User: My target is a putative bacterial pterin-4-alpha-carbinolamine dehydratase, and my binder is a nanobody.

Target sequence: MTARLAEKTCTPCRGGIPPLTREEAEALLAQAPEWGLMDDAHRIERTFRFRNFVESLAFVQKVGELAESEGHHPDISFGWGYATVSLRTKKIKGLHENDFIMAAKIDPLAPARTGS

Starting nanobody: QVQLQESGGGLVQPGGSLRLSCAASGFTLYDYAMSWVRQAPGEGREWVSSIKARSTITYYDDSVKGRFTIARDNVKNTLYLLMDSLKSDDTAVYYCTTALPDYSGRNRYFVWGQGTQVTVSS

Predicted complex (target, then binder):
Amino acid sequence: MTARLAEKTCTPCRGGIPPLTREEAEALLAQAPEWGLMDDAHRIERTFRFRNFVESLAFVQKVGELAESEGHHPDISFGWGYATVSLRTKKIKGLHENDFIMAAKIDPLAPARTGS
Amino acid sequence: QVQLQESGGGLVQPGGSLRLSCAASGFTLYDYAMSWVRQAPGEGREWVSSIKARSTITYYDDSVKGRFTIARDNVKNTLYLLMDSLKSDDTAVYYCTTALPDYSGRNRYFVWGQGTQVTVSS
Repeated sequence: MTARLAEKTCTPCRGGIPPLTREEAEALLAQAPEWGLMDDAHRIERTFRFRNFVESLAFVQKVGELAESEGHHPDISFGWGYATVSLRTKKIKGLHENDFIMAAKIDPLAPARTGS
Repeated sequence: QVQLQESGGGLVQPGGSLRLSCAASGFTLYDYAMSWVRQAPGEGREWVSSIKARSTITYYDDSVKGRFTIARDNVKNTLYLLMDSLKSDDTAVYYCTTALPDYSGRNRYFVWGQGTQVTVSS
């Protein structure tokens, strides 16, 4: 569990700052190690697996609600049995701490199991 | 061939200690941030501890801080998790993991071992 990141709240990124360096991104990613560090450390991504389309859609809806409440939005692709969540901060064309805060908050939305 | 092999798990009484090992082959541990992650039955994976690439800086989840110690032996290319003051809540399969570059060099994905079971009797 990436409790320290998950306890934070996304803040508006004003732009005009450099994106996180690869070393900075890797330090944060250690707290969300199921996510891939993509595009030369400019994006993070995780594919979540489910039994069917309904479970994938339900997960995507939960992610959408979180994104609205945090004011920081991923790109999502999903279908039968999967949802791929991609995070970056468009204003700086790379990674910001917000991307990792979102990753840490998205992880527990996926069911490790169905209720029992 | 990249491989991570965890070992050192077992059955232990509350308050006991264990040392987990993660032998790595196919890459140099020192060059990458290394992490321990655990999974209890019916739970999602929970991050436990990490050690920063090329550094002695370590990080711990609050639930294990002060009880667990992550360490790396660069000669043996082996990661350790020293677990003291074990509690029943620590019962889980423990995995080591790291993010390695794919063949393109542009992306990094975590690789995982098979895990080692730690059971704290209750």

Where does the nanobody sit?

Model: It covers the target's helix from Arg22 to Gln31, a loop from Pro33 to Trp35, a short strand ending at Met38, and the acidic pair Asp39 and Asp40. It uses mainly its third binding loop, CDR3, and framework residues. Numbering runs sequentially along each chain, without an antibody scheme. All structures and effects of replacements here are computed, not measured. Each step is compared with the template, the best design so far.

User: Is glycine 105 to alanine a favourable replacement in the nanobody?

Model: No, it is predicted to be strongly unfavourable. Gly105 in CDR3 only grazes the target's Asp40, yet the alanine variant has no reliable placement. The loop may need a backbone shape that glycine adopts more easily.

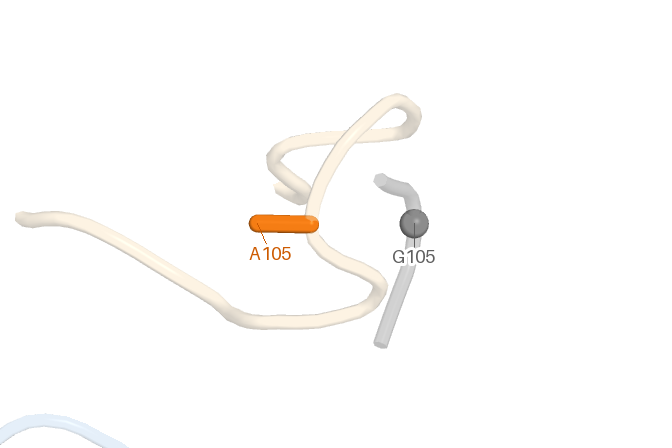
Glycine 105 to alanine, laid onto the template's pose, with the old side chain gray and the new orange; target residues, blue in close-ups, are too distant to appear. These views use one predicted model apiece and draw its polar contacts as dashes; some don't hold up in repeat predictions, and the text doesn't count them.

User: Would asparagine 107 to aspartate mature affinity?

Model: No, predicted affinity erodes sharply. Asn107 in CDR3 rests against the target's Met38 and hydrogen bonds to the backbone of Asp39. With aspartate, no dependable complex emerges. It keeps the shape but trades a hydrogen bond donor for a negative charge, probably a poor match beside acidic residues.

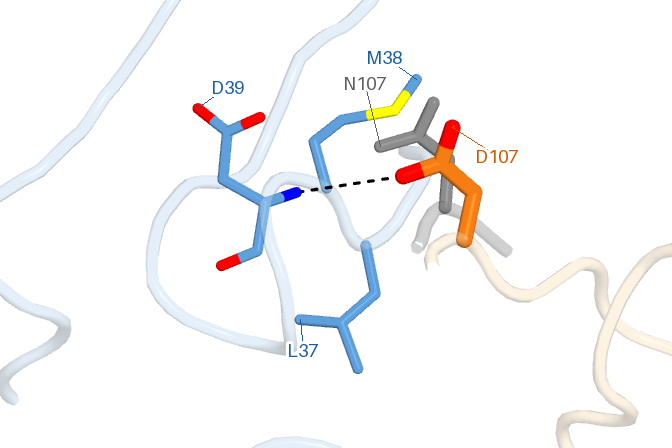
Asparagine 107 to aspartate, beside target Leu37, Met38 and Asp39.

User: Is threonine 97 to lysine an upgrade or a downgrade?

Model: A large predicted downgrade. Thr97, at the base of CDR3, just brushes the target's Pro33. Lysine leaves the docking uncertain, perhaps because a long, charged side chain is hard to accommodate there.

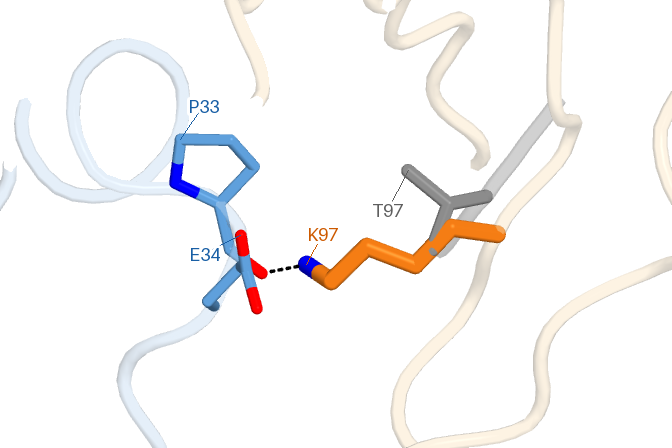
Threonine 97 to lysine, near target Pro33 and Glu34.

User: Does asparagine 107 to valine favour binding?

Model: No, the prediction is very unfavourable. Valine's side chain cannot reproduce the hydrogen bond to the target's Asp39 backbone, which may be why no convincing arrangement appears.

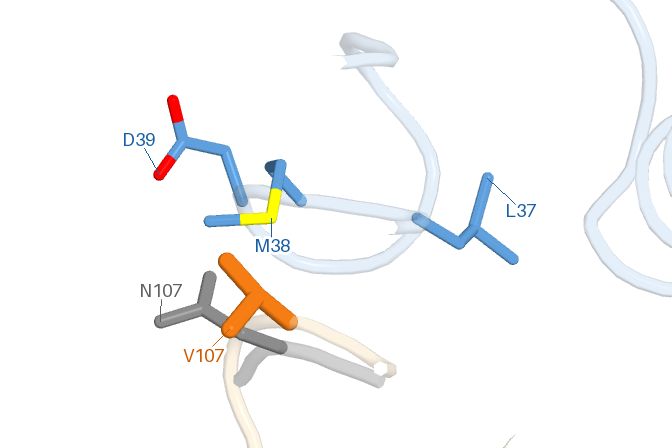
Asparagine 107 to valine, laid onto the template's pose, with target Leu37, Met38 and Asp39.

User: Is asparagine 107 to glutamate affinity-maturing?

Model: No, computed affinity falls steeply. The contacts with target Met38 and Asp39 give way to an uncertain pose. Like aspartate, glutamate brings negative charge and no donor, a plausible double handicap.

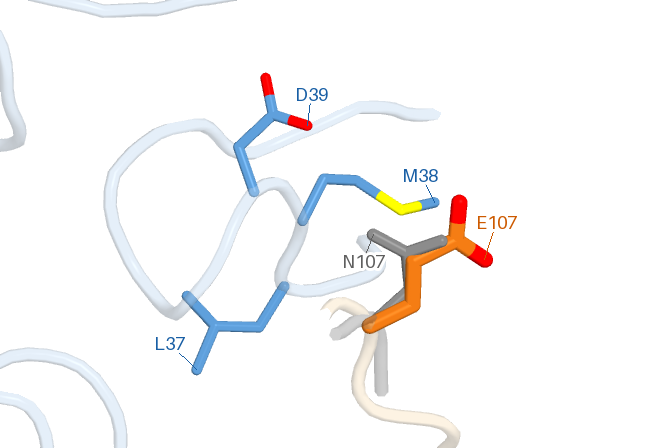
Asparagine 107 to glutamate, beside target Leu37, Met38 and Asp39.

User: Arginine 108 to threonine: upgrade or downgrade?

Model: A major downgrade in the prediction. Arg108 in CDR3 forms a salt bridge with the target's Glu26, despite the nearby positive Arg22, and pairs backbone to backbone with Leu37. The threonine variant cannot be placed reliably. Being short and neutral, threonine presumably forfeits the salt bridge.

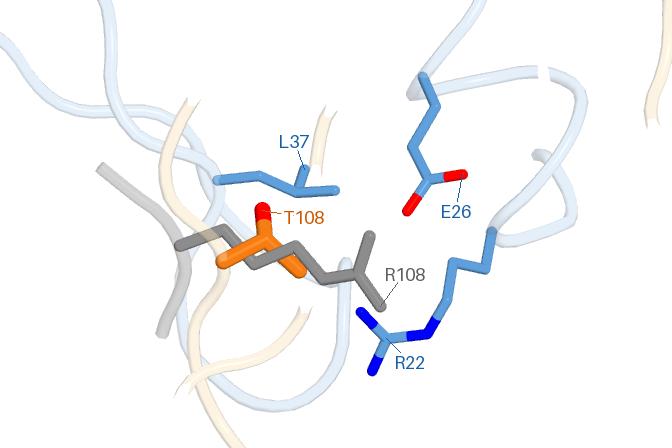
Arginine 108 to threonine, with target Arg22, Glu26 and Leu37.

User: Is asparagine 107 to methionine favourable?

Model: No, it is modelled as highly unfavourable. Methionine could in principle lie against the target's Met38, but no trustworthy pose results. Hydrophobic surface seems no substitute for the amide's hydrogen bond.

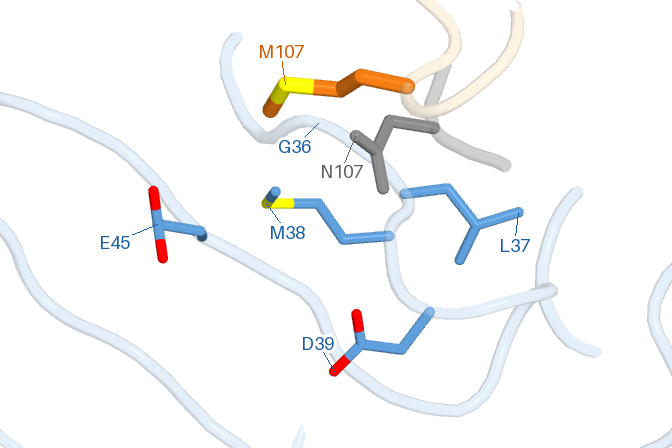
Asparagine 107 to methionine, with target Gly36 through Asp39 and Glu45.

User: Would phenylalanine 110 to proline mature affinity?

Model: Yes, predicted affinity rises greatly, and this becomes the template. Phe110 in CDR3 touches the target's Leu29, Pro33, Glu34 and Trp35. Proline keeps only Glu34, while the binder's Glu46 gains a salt bridge to target Arg4. Its compact, rigid ring may settle the loop and let the framework sit better, even with less local contact.

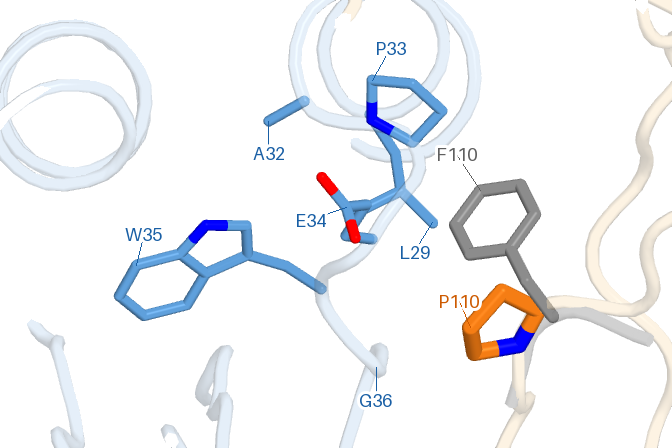
Phenylalanine 110 to proline, with target Leu29, Pro33, Glu34 and Trp35.

User: Is serine 35 to isoleucine an upgrade or a downgrade?

Model: A predicted upgrade, carried forward alongside Pro110. Ser35 in CDR1 hardly reaches the target's Ala30, whereas isoleucine packs against it. The binder's Trp47 also gains contact with target Thr2. A larger nonpolar side chain likely suits alanine's methyl group.

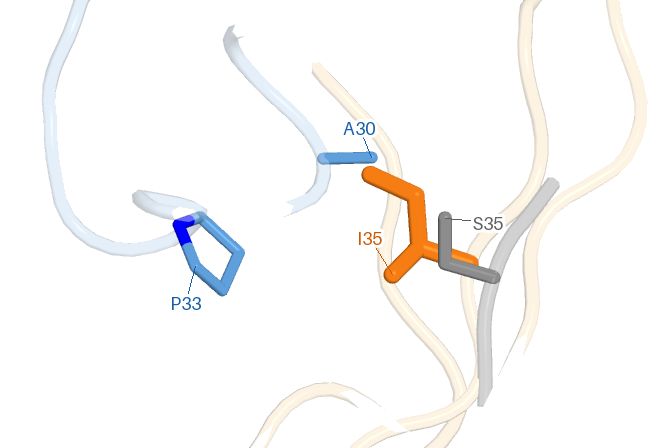
Serine 35 to isoleucine, near target Ala30 and Pro33.

User: Is proline 110 to arginine favourable for binding?

Model: No, it is expected to be strongly unfavourable. Pro110 lies against the target's Glu34, and although arginine might pair with that acid, the complex becomes uncertain. Proline's shape may matter more than complementary charge.

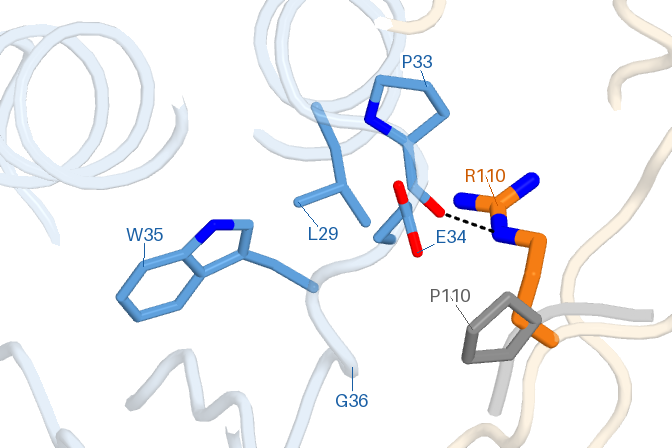
Proline 110 to arginine, with target Leu29, Pro33, Glu34 and Trp35.

User: Does asparagine 107 to tryptophan mature affinity?

Model: No, modelled affinity drops heavily, with no credible docking. A bulky indole probably cannot match the way asparagine fits against target Met38 while reaching the Asp39 backbone.

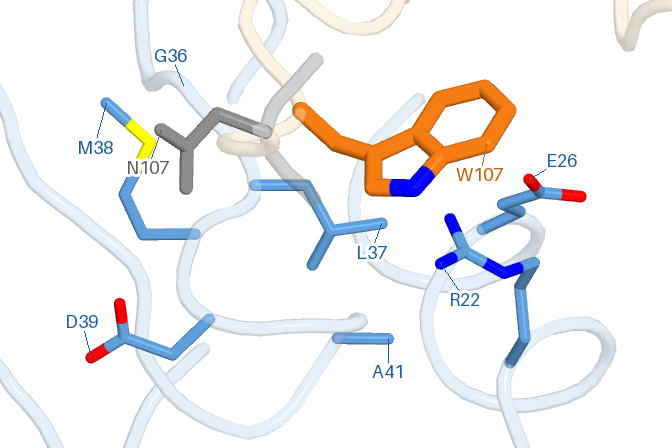
Asparagine 107 to tryptophan, laid onto the template's pose, with target residues including Leu37, Met38 and Asp39.

User: Is arginine 106 to tryptophan an upgrade or a downgrade?

Model: A large computed downgrade. Arg106 in CDR3 makes backbone hydrogen bonds with the target's Asp39 and Asp40, and both packs and forms a salt bridge with Asp40. Tryptophan keeps the backbone bonds and leans on both aspartates, but the salt bridge goes, as does binder Trp47's contact with target Thr2. This acidic patch appears to prefer charge to bulk.

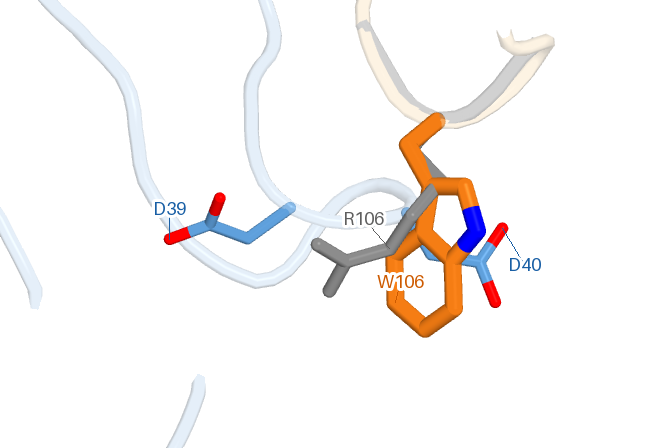
Arginine 106 to tryptophan, beside target Asp39 and Asp40.

User: Would asparagine 107 to threonine be favourable?

Model: No, it is very unfavourable in the prediction, and the pose is unresolved. Threonine can donate a hydrogen bond, so polarity alone seems insufficient. Asparagine's reach and geometry toward target Asp39 probably count too.

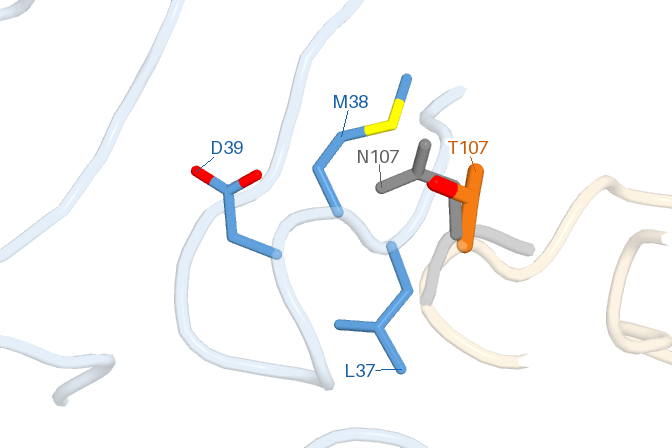
Asparagine 107 to threonine, beside target Leu37, Met38 and Asp39.

User: Is serine 50 to arginine affinity-maturing?

Model: No, predicted affinity stays about flat, so the template keeps serine. Ser50 in CDR2 skims the target's Ala30. Arginine forms a salt bridge with target Glu23 and contacts Ala27, while binder Trp47 loses target Thr2. The gains and losses may cancel.

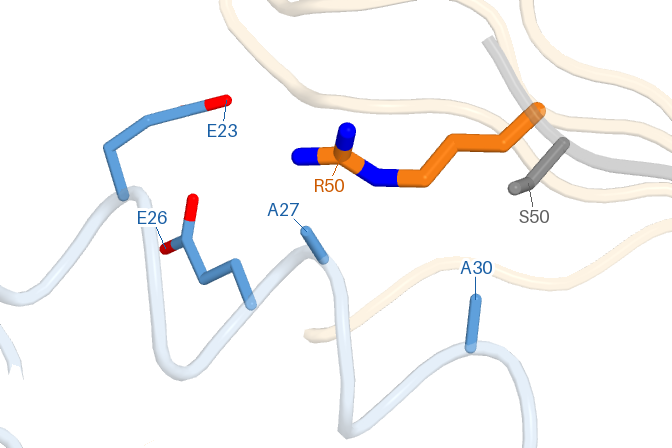
Serine 50 to arginine, with target Glu23, Glu26, Ala27 and Ala30.

User: Arginine 106 to asparagine: upgrade or downgrade?

Model: A predicted downgrade. The backbone bonds to target Asp39 and Asp40 survive, but the packing and salt bridge with Asp40 do not. Binder Arg45 also ceases to sit near the like-charged target Arg113, apparently without compensating. As with tryptophan, the missing positive charge at 106 is a plausible cause.

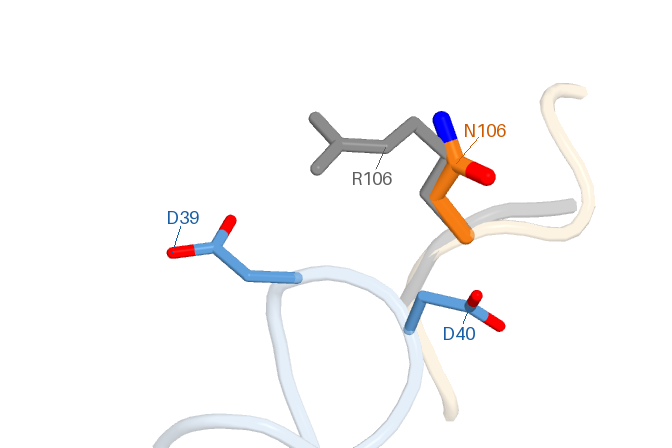
Arginine 106 to asparagine, beside target Asp39 and Asp40.

User: Is tyrosine 109 to phenylalanine favourable?

Model: No, it is computed to be unfavourable. Either ring at this CDR3 position rests on the target's Met38, so the contacts do not explain why the hydroxyl matters.

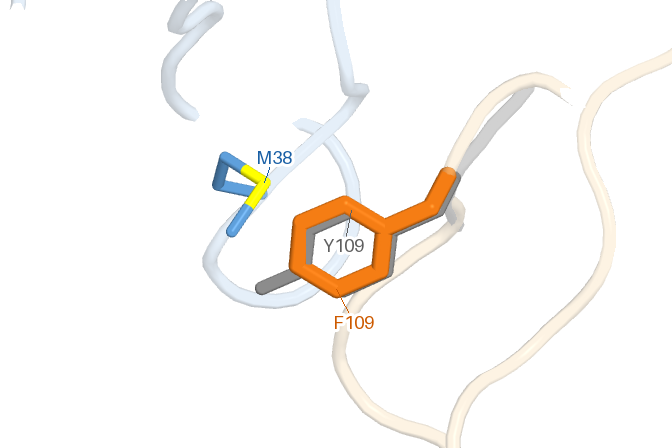
Tyrosine 109 to phenylalanine, beside target Met38.

User: Would threonine 97 to valine mature affinity?

Model: No, expected affinity is about level, and the template stays. These similarly shaped residues both make only glancing contact with target Pro33, suggesting that size matters more here than the hydroxyl.

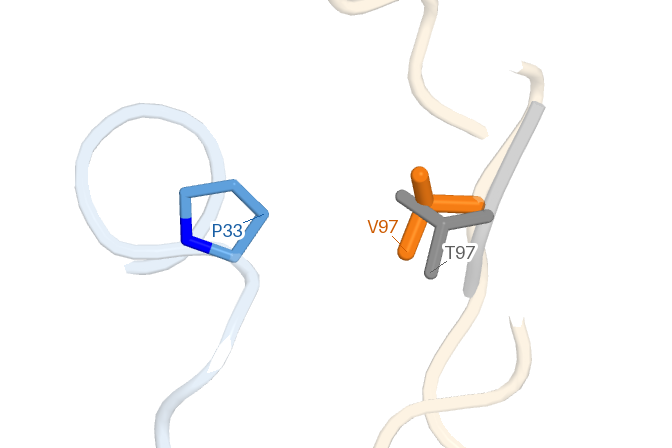
Threonine 97 to valine, near target Pro33.

User: Is alanine 99 to leucine an upgrade or a downgrade?

Model: A modelled upgrade, and it joins the template. Ala99 in CDR3 scarcely meets the target's Leu29, while leucine packs against it, probably filling a hydrophobic gap. Binder Pro110 gains contact with target Trp35, and binder Arg45 now leans on target Glu34 and is no longer close to Arg113.

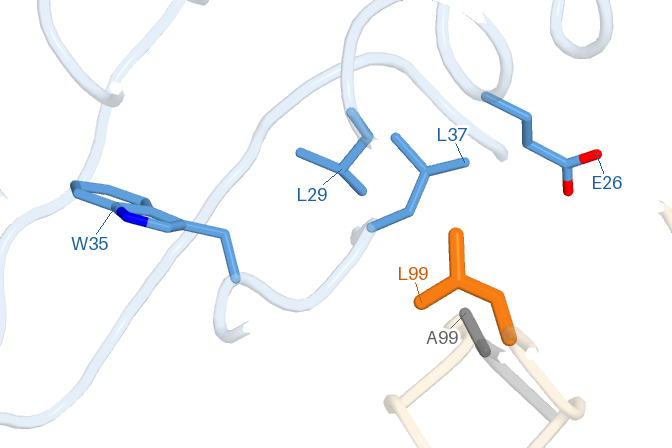
Alanine 99 to leucine, with target Glu26, Leu29, Trp35 and Leu37.

User: Does proline 110 to lysine favour binding?

Model: No, the prediction is strongly unfavourable. Lysine trades packing on target Glu34 and Trp35 for contact with Pro33 and a hydrogen bond to its backbone. Binder Arg45 stops packing on target Glu34, and binder Glu46 loses its salt bridge to target Arg4. A large residue here may disturb how the framework sits.

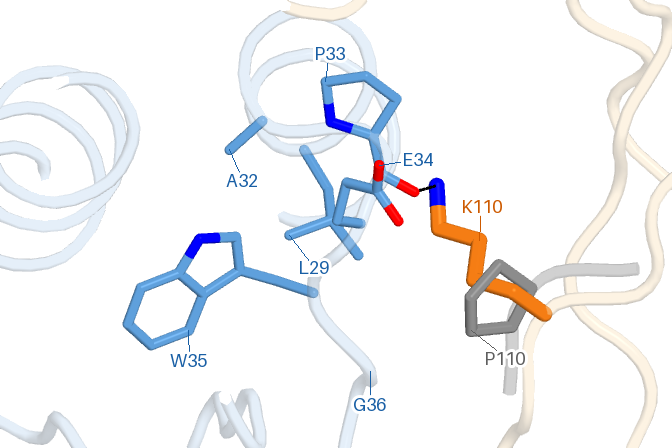
Proline 110 to lysine, with target Leu29, Pro33, Glu34 and Trp35.

User: Which design ranks highest overall?

Model: The one combining phenylalanine 110 to proline, serine 35 to isoleucine and alanine 99 to leucine. It ranks far above the start, with a confidently predicted interface.

Its sequence: QVQLQESGGGLVQPGGSLRLSCAASGFTLYDYAMIWVRQAPGEGREWVSSIKARSTITYYDDSVKGRFTIARDNVKNTLYLLMDSLKSDDTAVYYCTTLLPDYSGRNRYPVWGQGTQVTVSS

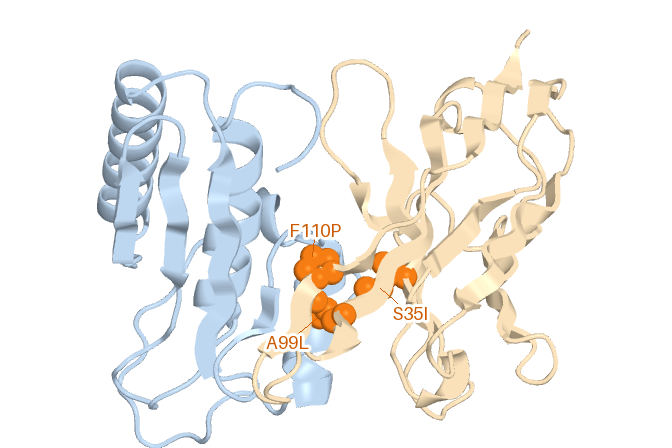
The whole final complex, with the target pale blue, the binder pale orange and side chains that differ from the start as orange spheres.

User: What does this target want from a binder?

Model: The predictions favour a CDR3 that hydrogen bonds along the target's backbone between Leu37 and Asp40. In the binder, they prefer Gly105, a positive Arg106 by the aspartates, the amide of Asn107, Arg108 reaching target Glu26, and Tyr109 on target Met38. Arg106's salt bridge is absent from the final model, so its charge may be only part of the explanation.

They also favour hydrophobic Ile35 and Leu99 against the target's Ala30 and Leu29, and a compact Pro110 by target Glu34 and Trp35. Around these, binder Val37, Trp47 and Trp112 add packing, while Arg45 pairs with target Glu34, Lys52 with target Glu23, and Glu46 and Asp61 with target Arg4, though no step tests those positions.

The predictions argue against large residues at binder position 110, lysine at 97, and every replacement tried from 105 to 109, especially giving up Asn107. They do not reward extra contact for its own sake, since even a new salt bridge from position 50 brings no clear gain.